Residue replacements in a minibinder against an outer membrane beta-barrel protein

The target is an outer membrane protein beta-barrel domain-containing protein from Alteromonadales, and the starting design is a 65-residue minibinder.

Target sequence: MKIAVFGAGALCLVAFSSNANPELGVMVGSDNGISAQFNDIRVNLGLNDFSLSGDKIIGFPEQQYFYYGFGGKWSDHHHHKLGARAVFGAHTVVDKFRFFAELQPIVYVIDDLEVKLEASAGVRYMF

Starting design: QKLSFSRKEMLRGVFTGIAEIFKQIPEEEEAKEIYKFMADVVLGDDGEELKKEFLKIFEEKWKEK

Folding the sequences together gives this model.
């Protein structure tokens, strides 16, 4: 019941304290919800099974379309509570909007080791 | 049923936070349209009453600006 208030507060604090190029938007795919990025740190909040992920996003100096990254995901799923993942994606900017699509191979490590391939696509507004 | 109620409360908090962050956007109409789009994507077809509530939250937060 109070989780939503903490979620809202956490988003405001991160956006305010970053003072860098924040982006905020939505994603759909393996998790549907909110996607935020602050420079090279990406935070996603999944709202269909409540999940929280964070990734370091790394671009390539030769082009601006593809990126990769690595990070972790916690979720309120019985068997998939904590995982480590890689991120491989593509993005493009139109006006103030970043469109993205990515694949996230993930290894869940709590209870059993399980390897899955997850995916997300979405759009963020660039402040 | 329980998850549905908890999801609505979670979404209300999230969109309250988004409305607060969106005060940083200079133009109200641009911010409002992006906010509505995000609510449409997250809530889909079955959230029209909740979308109206979120828009009210946005307008209240904008007036605090």
């Amino acid at each position: 019941m109070k989780i939503a208030v903490f979620g809202a507060g956490a988003l405001c604090l991160v956006a305010f304290s970053s003072n860098a190029n924040p982006e905020l938007g939505v994603m759909v795919g393996s998790d549907n919800g909110i996607s935020a990025q602050f420079n090279d740190i990406r935070v996603n909040l999944g709202l269909n099974d409540f999940s929280l992920s964070g990734d370091k996003i790394i671009g390539f100096p030769e082009q601006q379309y593809f990126y990769y990254g690595f990070g972790g995901k916690w979720s309120d799923h019985h068997h998939h509570k904590l995982g480590a993942r890689a991120v491989f994606g593509a993005h493009t900017v139109v006006d103030k909007f970043r469109f993205f699509a990515e694949l996230q191979p993930i290894v869940y490590v709590i209870d059993d080791l399980e390897v899955k391939l997850e995916a997300s696509a979405g759009v963020r507004y660039m402040f | 049923q329980k998850l549905s109620f908890s999801r609505k409360e979670m979404l209300r908090g999230v969109f309250t936070g988004i409305a607060e962050i969106f005060k940083q956007i200079p133009e109200e109409e641009e911010a409002k349209e992006i906010y509505k789009f995000m609510a449409d994507v997250v809530l889909g077809d079955d959230g029209e009453e909740l979308k109206k509530e979120f828009l009210k939250i946005f307008e209240e937060k904008w007036k605090e600006k």

The binder rests two helices on a largely hydrophobic surface. Helix 1 runs from the target's Leu47 and Asn48 loop to its terminal Phe127, while helix 2 lies across strands bearing target Val26, Phe97, Val123 and Tyr125. All structures and binding outcomes here are computed predictions, not measurements.

Candidate 1 changes arginine 7 to tryptophan, isoleucine 18 to phenylalanine and glutamine 24 to isoleucine in helix 1, and phenylalanine 37 to tryptophan in helix 2. Its predicted affinity falls sharply. Binder Arg7 originally hydrogen bonds to the backbone of target Leu47 and Asn48, while the other three meet target Leu24, Phe127 and Val123, respectively. Larger rings may crowd these sites, but the variant cannot be placed reliably. The starting design remains the baseline.

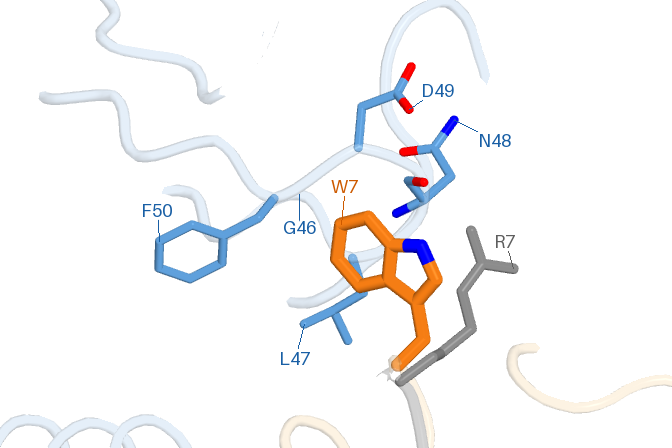
Arginine 7 to tryptophan, overlaid on the earlier pose near target Leu47, Asn48 and Phe50, with the old side chain gray, the new one orange and target residues blue. Here and below, any dashes link polar atoms that lie close in one sampled model; the text goes by what most predictions agree on, which may be fewer bonds.

Candidate 2, glycine 17 to tyrosine in helix 1 with valine 41 to glutamate in helix 2, is predicted to reduce affinity greatly compared with the baseline. The glycine skims target Ala8 and Cys12, and the valine sits against target Val26. No dependable pose emerges, though a charge beside that nonpolar strand residue is plausibly costly.

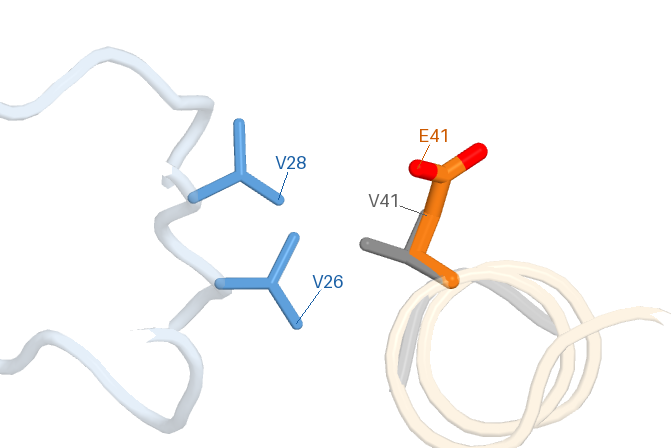
Valine 41 to glutamate, overlaid on the earlier pose near target Val26 and Val28.

Candidate 3 grafts on phenylalanine 5 to histidine, glutamate 9 to proline, glutamate 20 to aspartate and isoleucine 25 to proline, and the modelled grip loosens severely. In the baseline, the first two graze target Met1 and Ala4, Glu20 meets target Cys12, and the loop isoleucine lies against target Tyr125 and Phe127. The new placement is uncertain. Proline lacks a backbone amide hydrogen, so at position 9 it may disrupt helix 1.

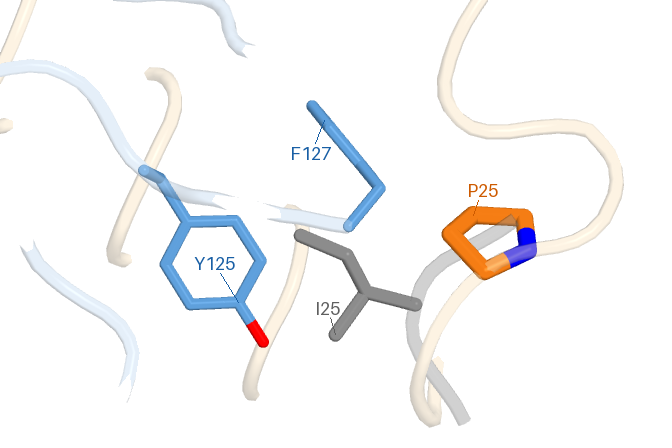
Isoleucine 25 to proline beside target Tyr125 and Phe127.

Candidate 4, methionine 10 to valine with glycine 17 to aspartate, both in helix 1, yields a binder expected to grip far more firmly. The shorter valine keeps methionine's contact with target Phe50 but gives up target Leu47. The aspartate only brushes target Gly9, and binder Arg7 stops resting against target Asn48. These contacts do not explain the gain, and neither replacement is tested alone. Both enter the baseline.

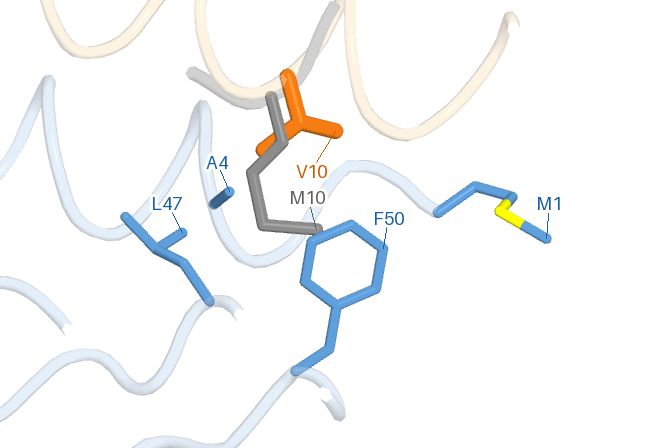
Methionine 10 to valine among target Met1, Ala4, Leu47 and Phe50.

Candidate 5 changes isoleucine 21 to valine and phenylalanine 22 to tyrosine, late in helix 1. Against the baseline, it is predicted to lose on binding. The valine keeps target Leu24 and Phe127 and adds Phe16. The tyrosine keeps target Phe127 and reaches Leu24, hydrogen bonding to its backbone. Added contacts do not help here, perhaps because burying a hydroxyl costs more than the bond returns.

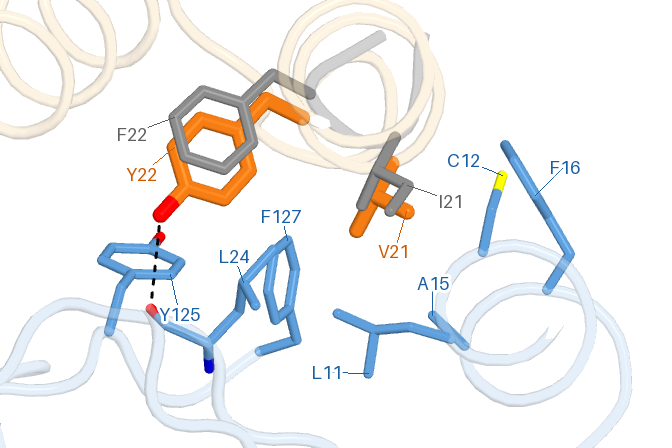
Isoleucine 21 to valine and phenylalanine 22 to tyrosine near target Phe16, Leu24 and Phe127.

Candidate 6 changes isoleucine 34 to leucine and phenylalanine 37 to tyrosine in helix 2. Its computed affinity drops steeply. The leucine meets target Phe97 and Tyr125 as isoleucine does, and the tyrosine keeps target Val123 while adding Val26. Binder Glu30, Val41 and Val42 gain contacts with target Phe97, Val28 and Leu47, respectively. Nothing in this pattern accounts for so large a loss.

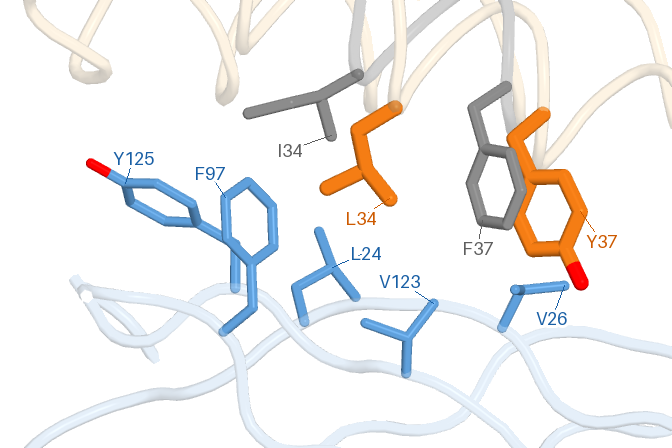
Isoleucine 34 to leucine and phenylalanine 37 to tyrosine near target Val26, Phe97, Val123 and Tyr125.

Candidate 7, leucine 3 to phenylalanine, is predicted to enhance affinity over the baseline. The position lies in the loop before helix 1, and neither side chain touches the target consistently. The benefit may be indirect, perhaps through the binder's own packing. Phe3 is carried forward.

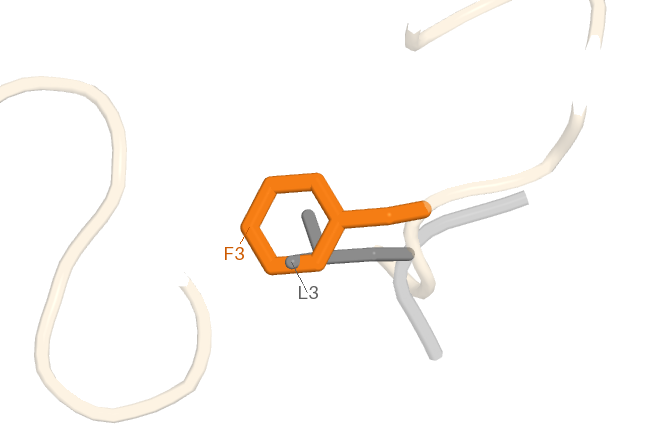
Leucine 3 to phenylalanine, with no target residue near enough to draw.

Candidate 8 grafts arginine 7 to glutamine onto the baseline, which loosens its predicted grip. Arginine hydrogen bonds to the backbone of target Leu47, whereas glutamine bonds to that of Asn48. The longer, positively charged side chain may suit this loop's carbonyls better, and Arg7 stays.

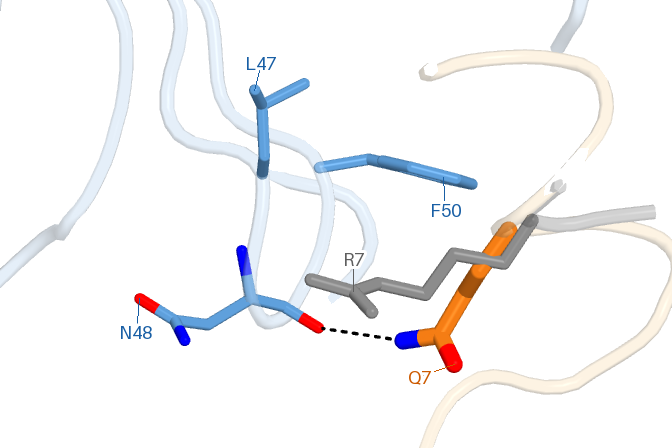
Arginine 7 to glutamine beside target Leu47, Asn48 and Phe50.

Candidate 9, arginine 7 to tyrosine with valine 41 to tryptophan, yields a binder modelled to hold far less firmly. It has no trustworthy bound arrangement. Removing the arginine that bonds to target Leu47 could contribute, as could forcing a large indole into valine's place against target Val26.

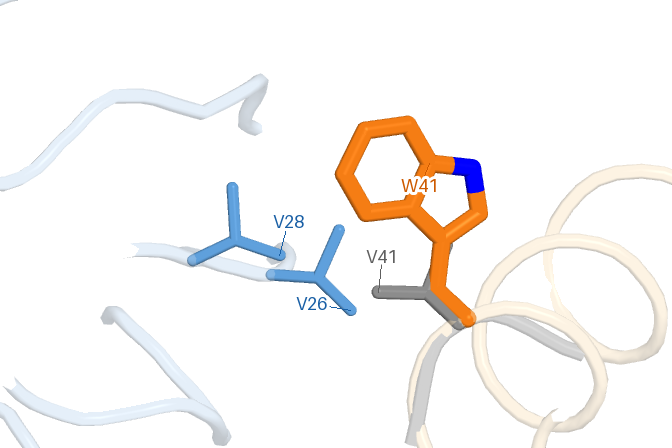
Valine 41 to tryptophan, overlaid on the earlier pose near target Val26 and Val28.

Candidate 10 changes phenylalanine 5 to glutamate, phenylalanine 22 to leucine, methionine 38 to tyrosine and aspartate 46 to glycine. Against the baseline, it is expected to win on binding. In helix 2, the methionine covers target Gly25 and Val26. Tyrosine keeps both, extends to target Leu24, and hydrogen bonds to the backbone of target Leu24 and Tyr125. A flat ring plausibly suits the space over a strand glycine, which has no side chain. Binder Leu22 preserves the contact with target Phe127, while position 5 in helix 1 and loop position 46 make no lasting contact before or after. Tyr38 is the most visible change, but its share is not isolated. All four join the baseline.

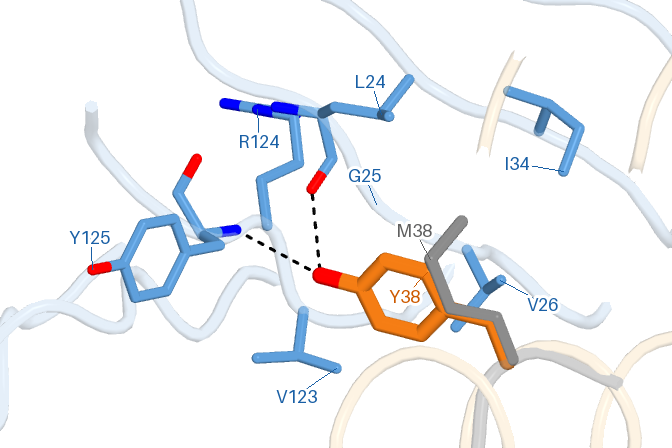
Methionine 38 to tyrosine near target Leu24, Gly25, Val26 and Tyr125.

Candidate 11 changes leucine 11 to valine, isoleucine 21 to phenylalanine, isoleucine 25 to leucine and phenylalanine 37 to tryptophan. Its predicted affinity decreases greatly. The original residues span the interface, from target Leu47 for position 11, through Phe127 for positions 21 and 25, to Val123 for position 37. The variant finds no convincing pose although every replacement is hydrophobic, which suggests that shape matters too.

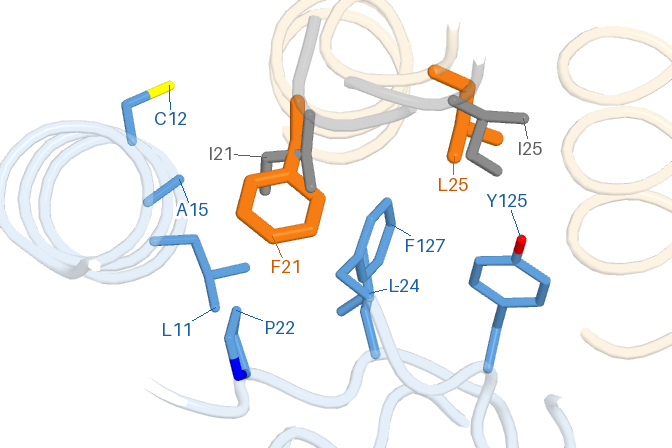
Isoleucine 21 to phenylalanine and isoleucine 25 to leucine near target Leu24, Tyr125 and Phe127.

Candidate 12, arginine 7 to glutamine with tyrosine 38 to methionine, is predicted to reduce affinity relative to the baseline. Glutamine touches target Phe50 in place of arginine's Leu47 bond and Asn48 contact. Methionine still covers target Leu24, Gly25 and Val26 but lacks tyrosine's backbone bonds. Binder Val14 loses target Ile34 and Leu47, although binder Glu30 gains a hydrogen bond to target Tyr125 and binder Val42 reaches target Leu47. Since Gln7 is already unfavorable alone, the loss cannot be pinned on position 38.

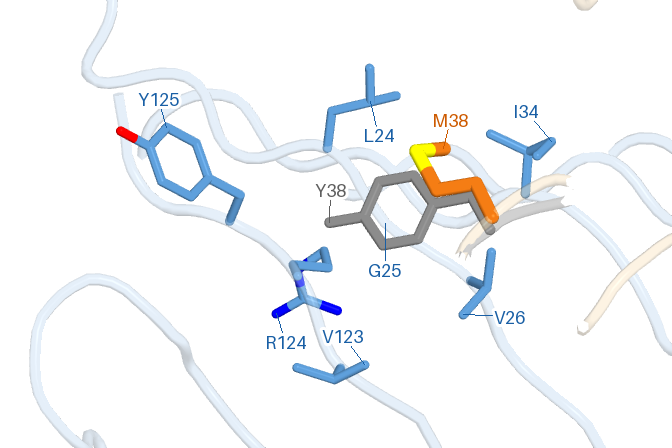
Tyrosine 38 to methionine near target Leu24, Gly25, Val26 and Tyr125.

Candidate 13 grafts on serine 6 to threonine, arginine 7 to tyrosine, aspartate 17 to tyrosine and phenylalanine 37 to isoleucine, and the computed grip weakens drastically. The serine and aspartate in helix 1 only graze target Met1 and Gly9, whereas the arginine bonds to target Leu47 and the phenylalanine covers target Val123. With no reliable pose the cause stays open, but each new tyrosine also appears in an earlier large loss.

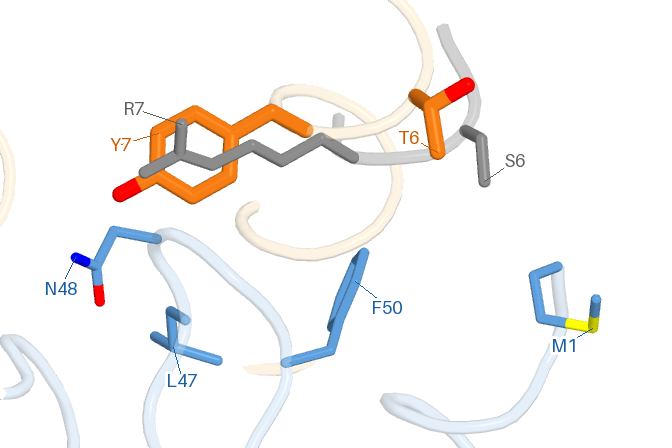
Arginine 7 to tyrosine and serine 6 to threonine near target Met1, Leu47, Asn48 and Phe50.

Candidate 14 changes isoleucine 18 to valine, leucine 22 to valine, glutamine 24 to methionine and isoleucine 25 to valine, yielding a binder predicted to grip much less firmly. Position 18 keeps target Leu24 but loses target Ile34, and position 22 now scarcely reaches target Phe127. Positions 24 and 25 keep their partners. Binder Ile34 leaves target Phe97, while binder Glu30 gains a hydrogen bond to target Tyr125. The smaller valines probably leave this hydrophobic patch underfilled.

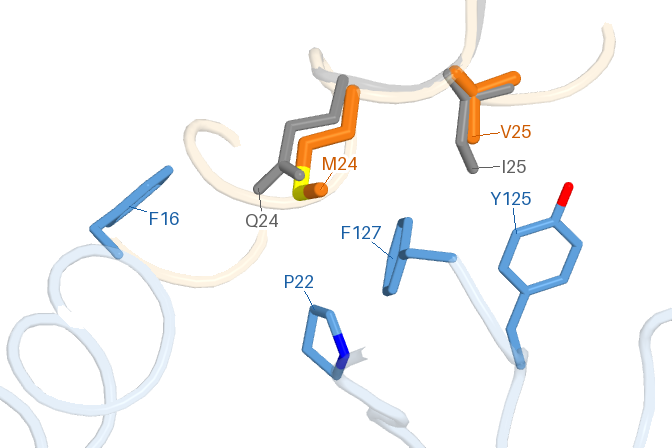
Glutamine 24 to methionine and isoleucine 25 to valine near target Phe16, Tyr125 and Phe127.

Candidate 15 changes serine 6 to tryptophan, aspartate 17 to serine, isoleucine 21 to tryptophan and glutamate 30 to isoleucine. Against the baseline, it loses heavily on predicted binding. Positions 6 and 17 start at the fringe of the interface, as does Glu30 in helix 2, but binder Ile21 nestles among target Phe16, Leu24 and Phe127. Tryptophan may be too large there, though the complex is too uncertain to confirm it.

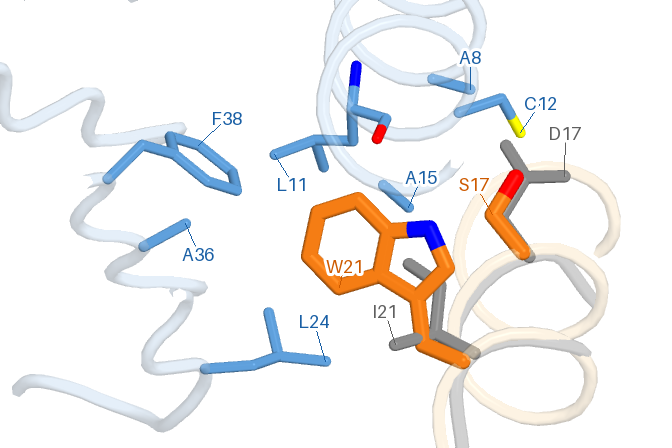
Isoleucine 21 to tryptophan and aspartate 17 to serine near target Ala8, Cys12, Ala15 and Leu24.

Candidate 16 changes leucine 11 to arginine, isoleucine 21 to leucine, glutamate 30 to phenylalanine and tyrosine 38 to lysine. Its modelled affinity falls far below the baseline's, and no credible pose forms. Positive charges replace the leucine against target Leu47 and the ring over target Gly25 and Val26. These nonpolar surfaces probably offer little compensation for stripping water from a charge.

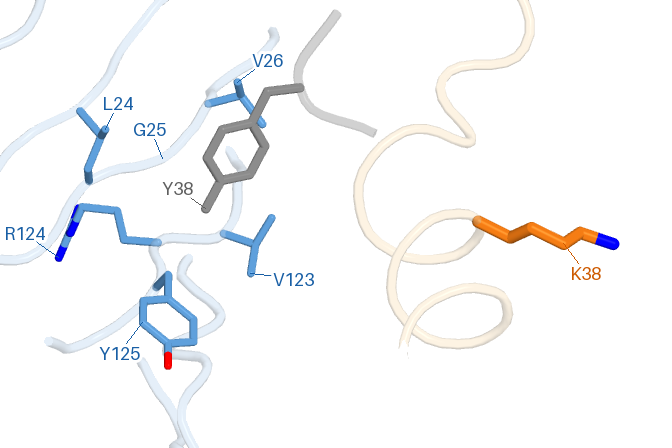
Tyrosine 38 to lysine, overlaid on the earlier pose near target Leu24, Gly25, Val26 and Tyr125.

Candidate 17 combines aspartate 17 to asparagine, glutamine 24 to glycine, isoleucine 25 to methionine and valine 41 to isoleucine, and is predicted to reduce affinity sharply. In the baseline, positions 24 and 25 lean on target Phe127 and position 41 on target Val26. The variant's contacts are unresolved, but glycine removes a contacting side chain and may fray the end of helix 1. The baseline stands.

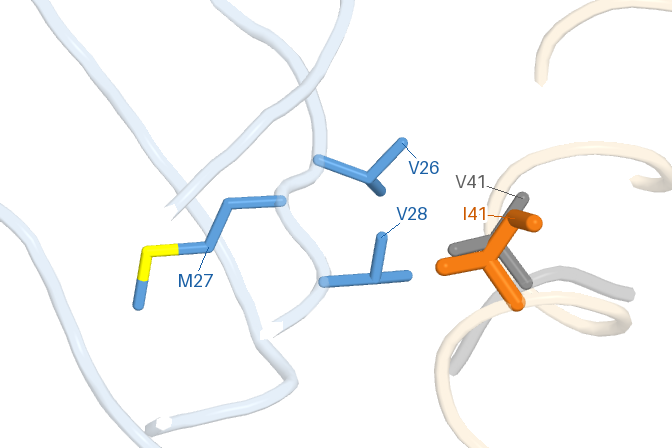
Valine 41 to isoleucine beside target Val26, Met27 and Val28.

The best design overall is candidate 10, which has a confidently modelled interface and is predicted to bind far better than the start. It carries Val10 and Asp17 from candidate 4, Phe3 from candidate 7, and its own Glu5, Leu22, Tyr38 and Gly46.

Final design: QKFSESRKEVLRGVFTDIAEILKQIPEEEEAKEIYKFYADVVLGDGGEELKKEFLKIFEEKWKEK

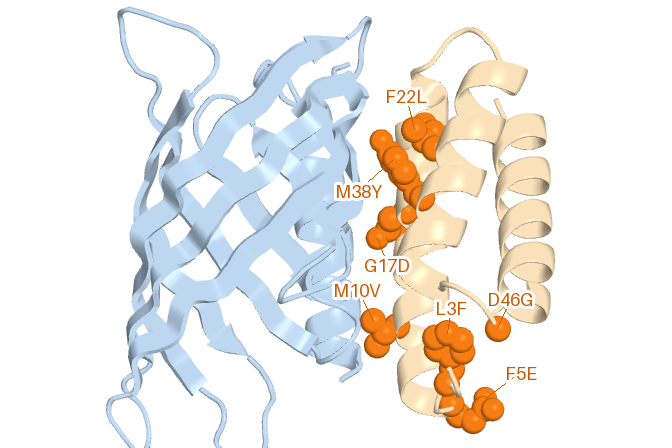
The whole final complex, with the target pale blue, the binder pale orange and side chains that differ from the start as orange spheres.

Against this target, the predictions favor a closely fitted hydrophobic face with hydrogen bonds to the target backbone. In helix 1, aliphatic Leu11, Val14 and Ile18 cover target Leu47, Ile34 and Leu24. Binder Ile21, Leu22 and Ile25, joined by Gln24, gather around target Phe127. Helix 2 sets Ile34 against target Phe97 and Tyr125, the Phe37 ring against target Val123, and compact Val41 against target Val26. The backbone bonds come from long, charged Arg7 at target Leu47, a preference tested in isolation, and from aromatic Tyr38 at target Leu24 and Tyr125, supported only in combination.

The predictions disfavor combinations that put charges at binder positions 11, 38 or 41, add bulky rings at 7, 17, 21 or 41, introduce proline at 9 and 25, or shrink several side chains around target Phe127. Every candidate that replaces binder Ile21, Ile25 or Phe37 also fares worse, though always alongside other changes, so the predictions favor keeping these shapes even over similar side chains that add contacts.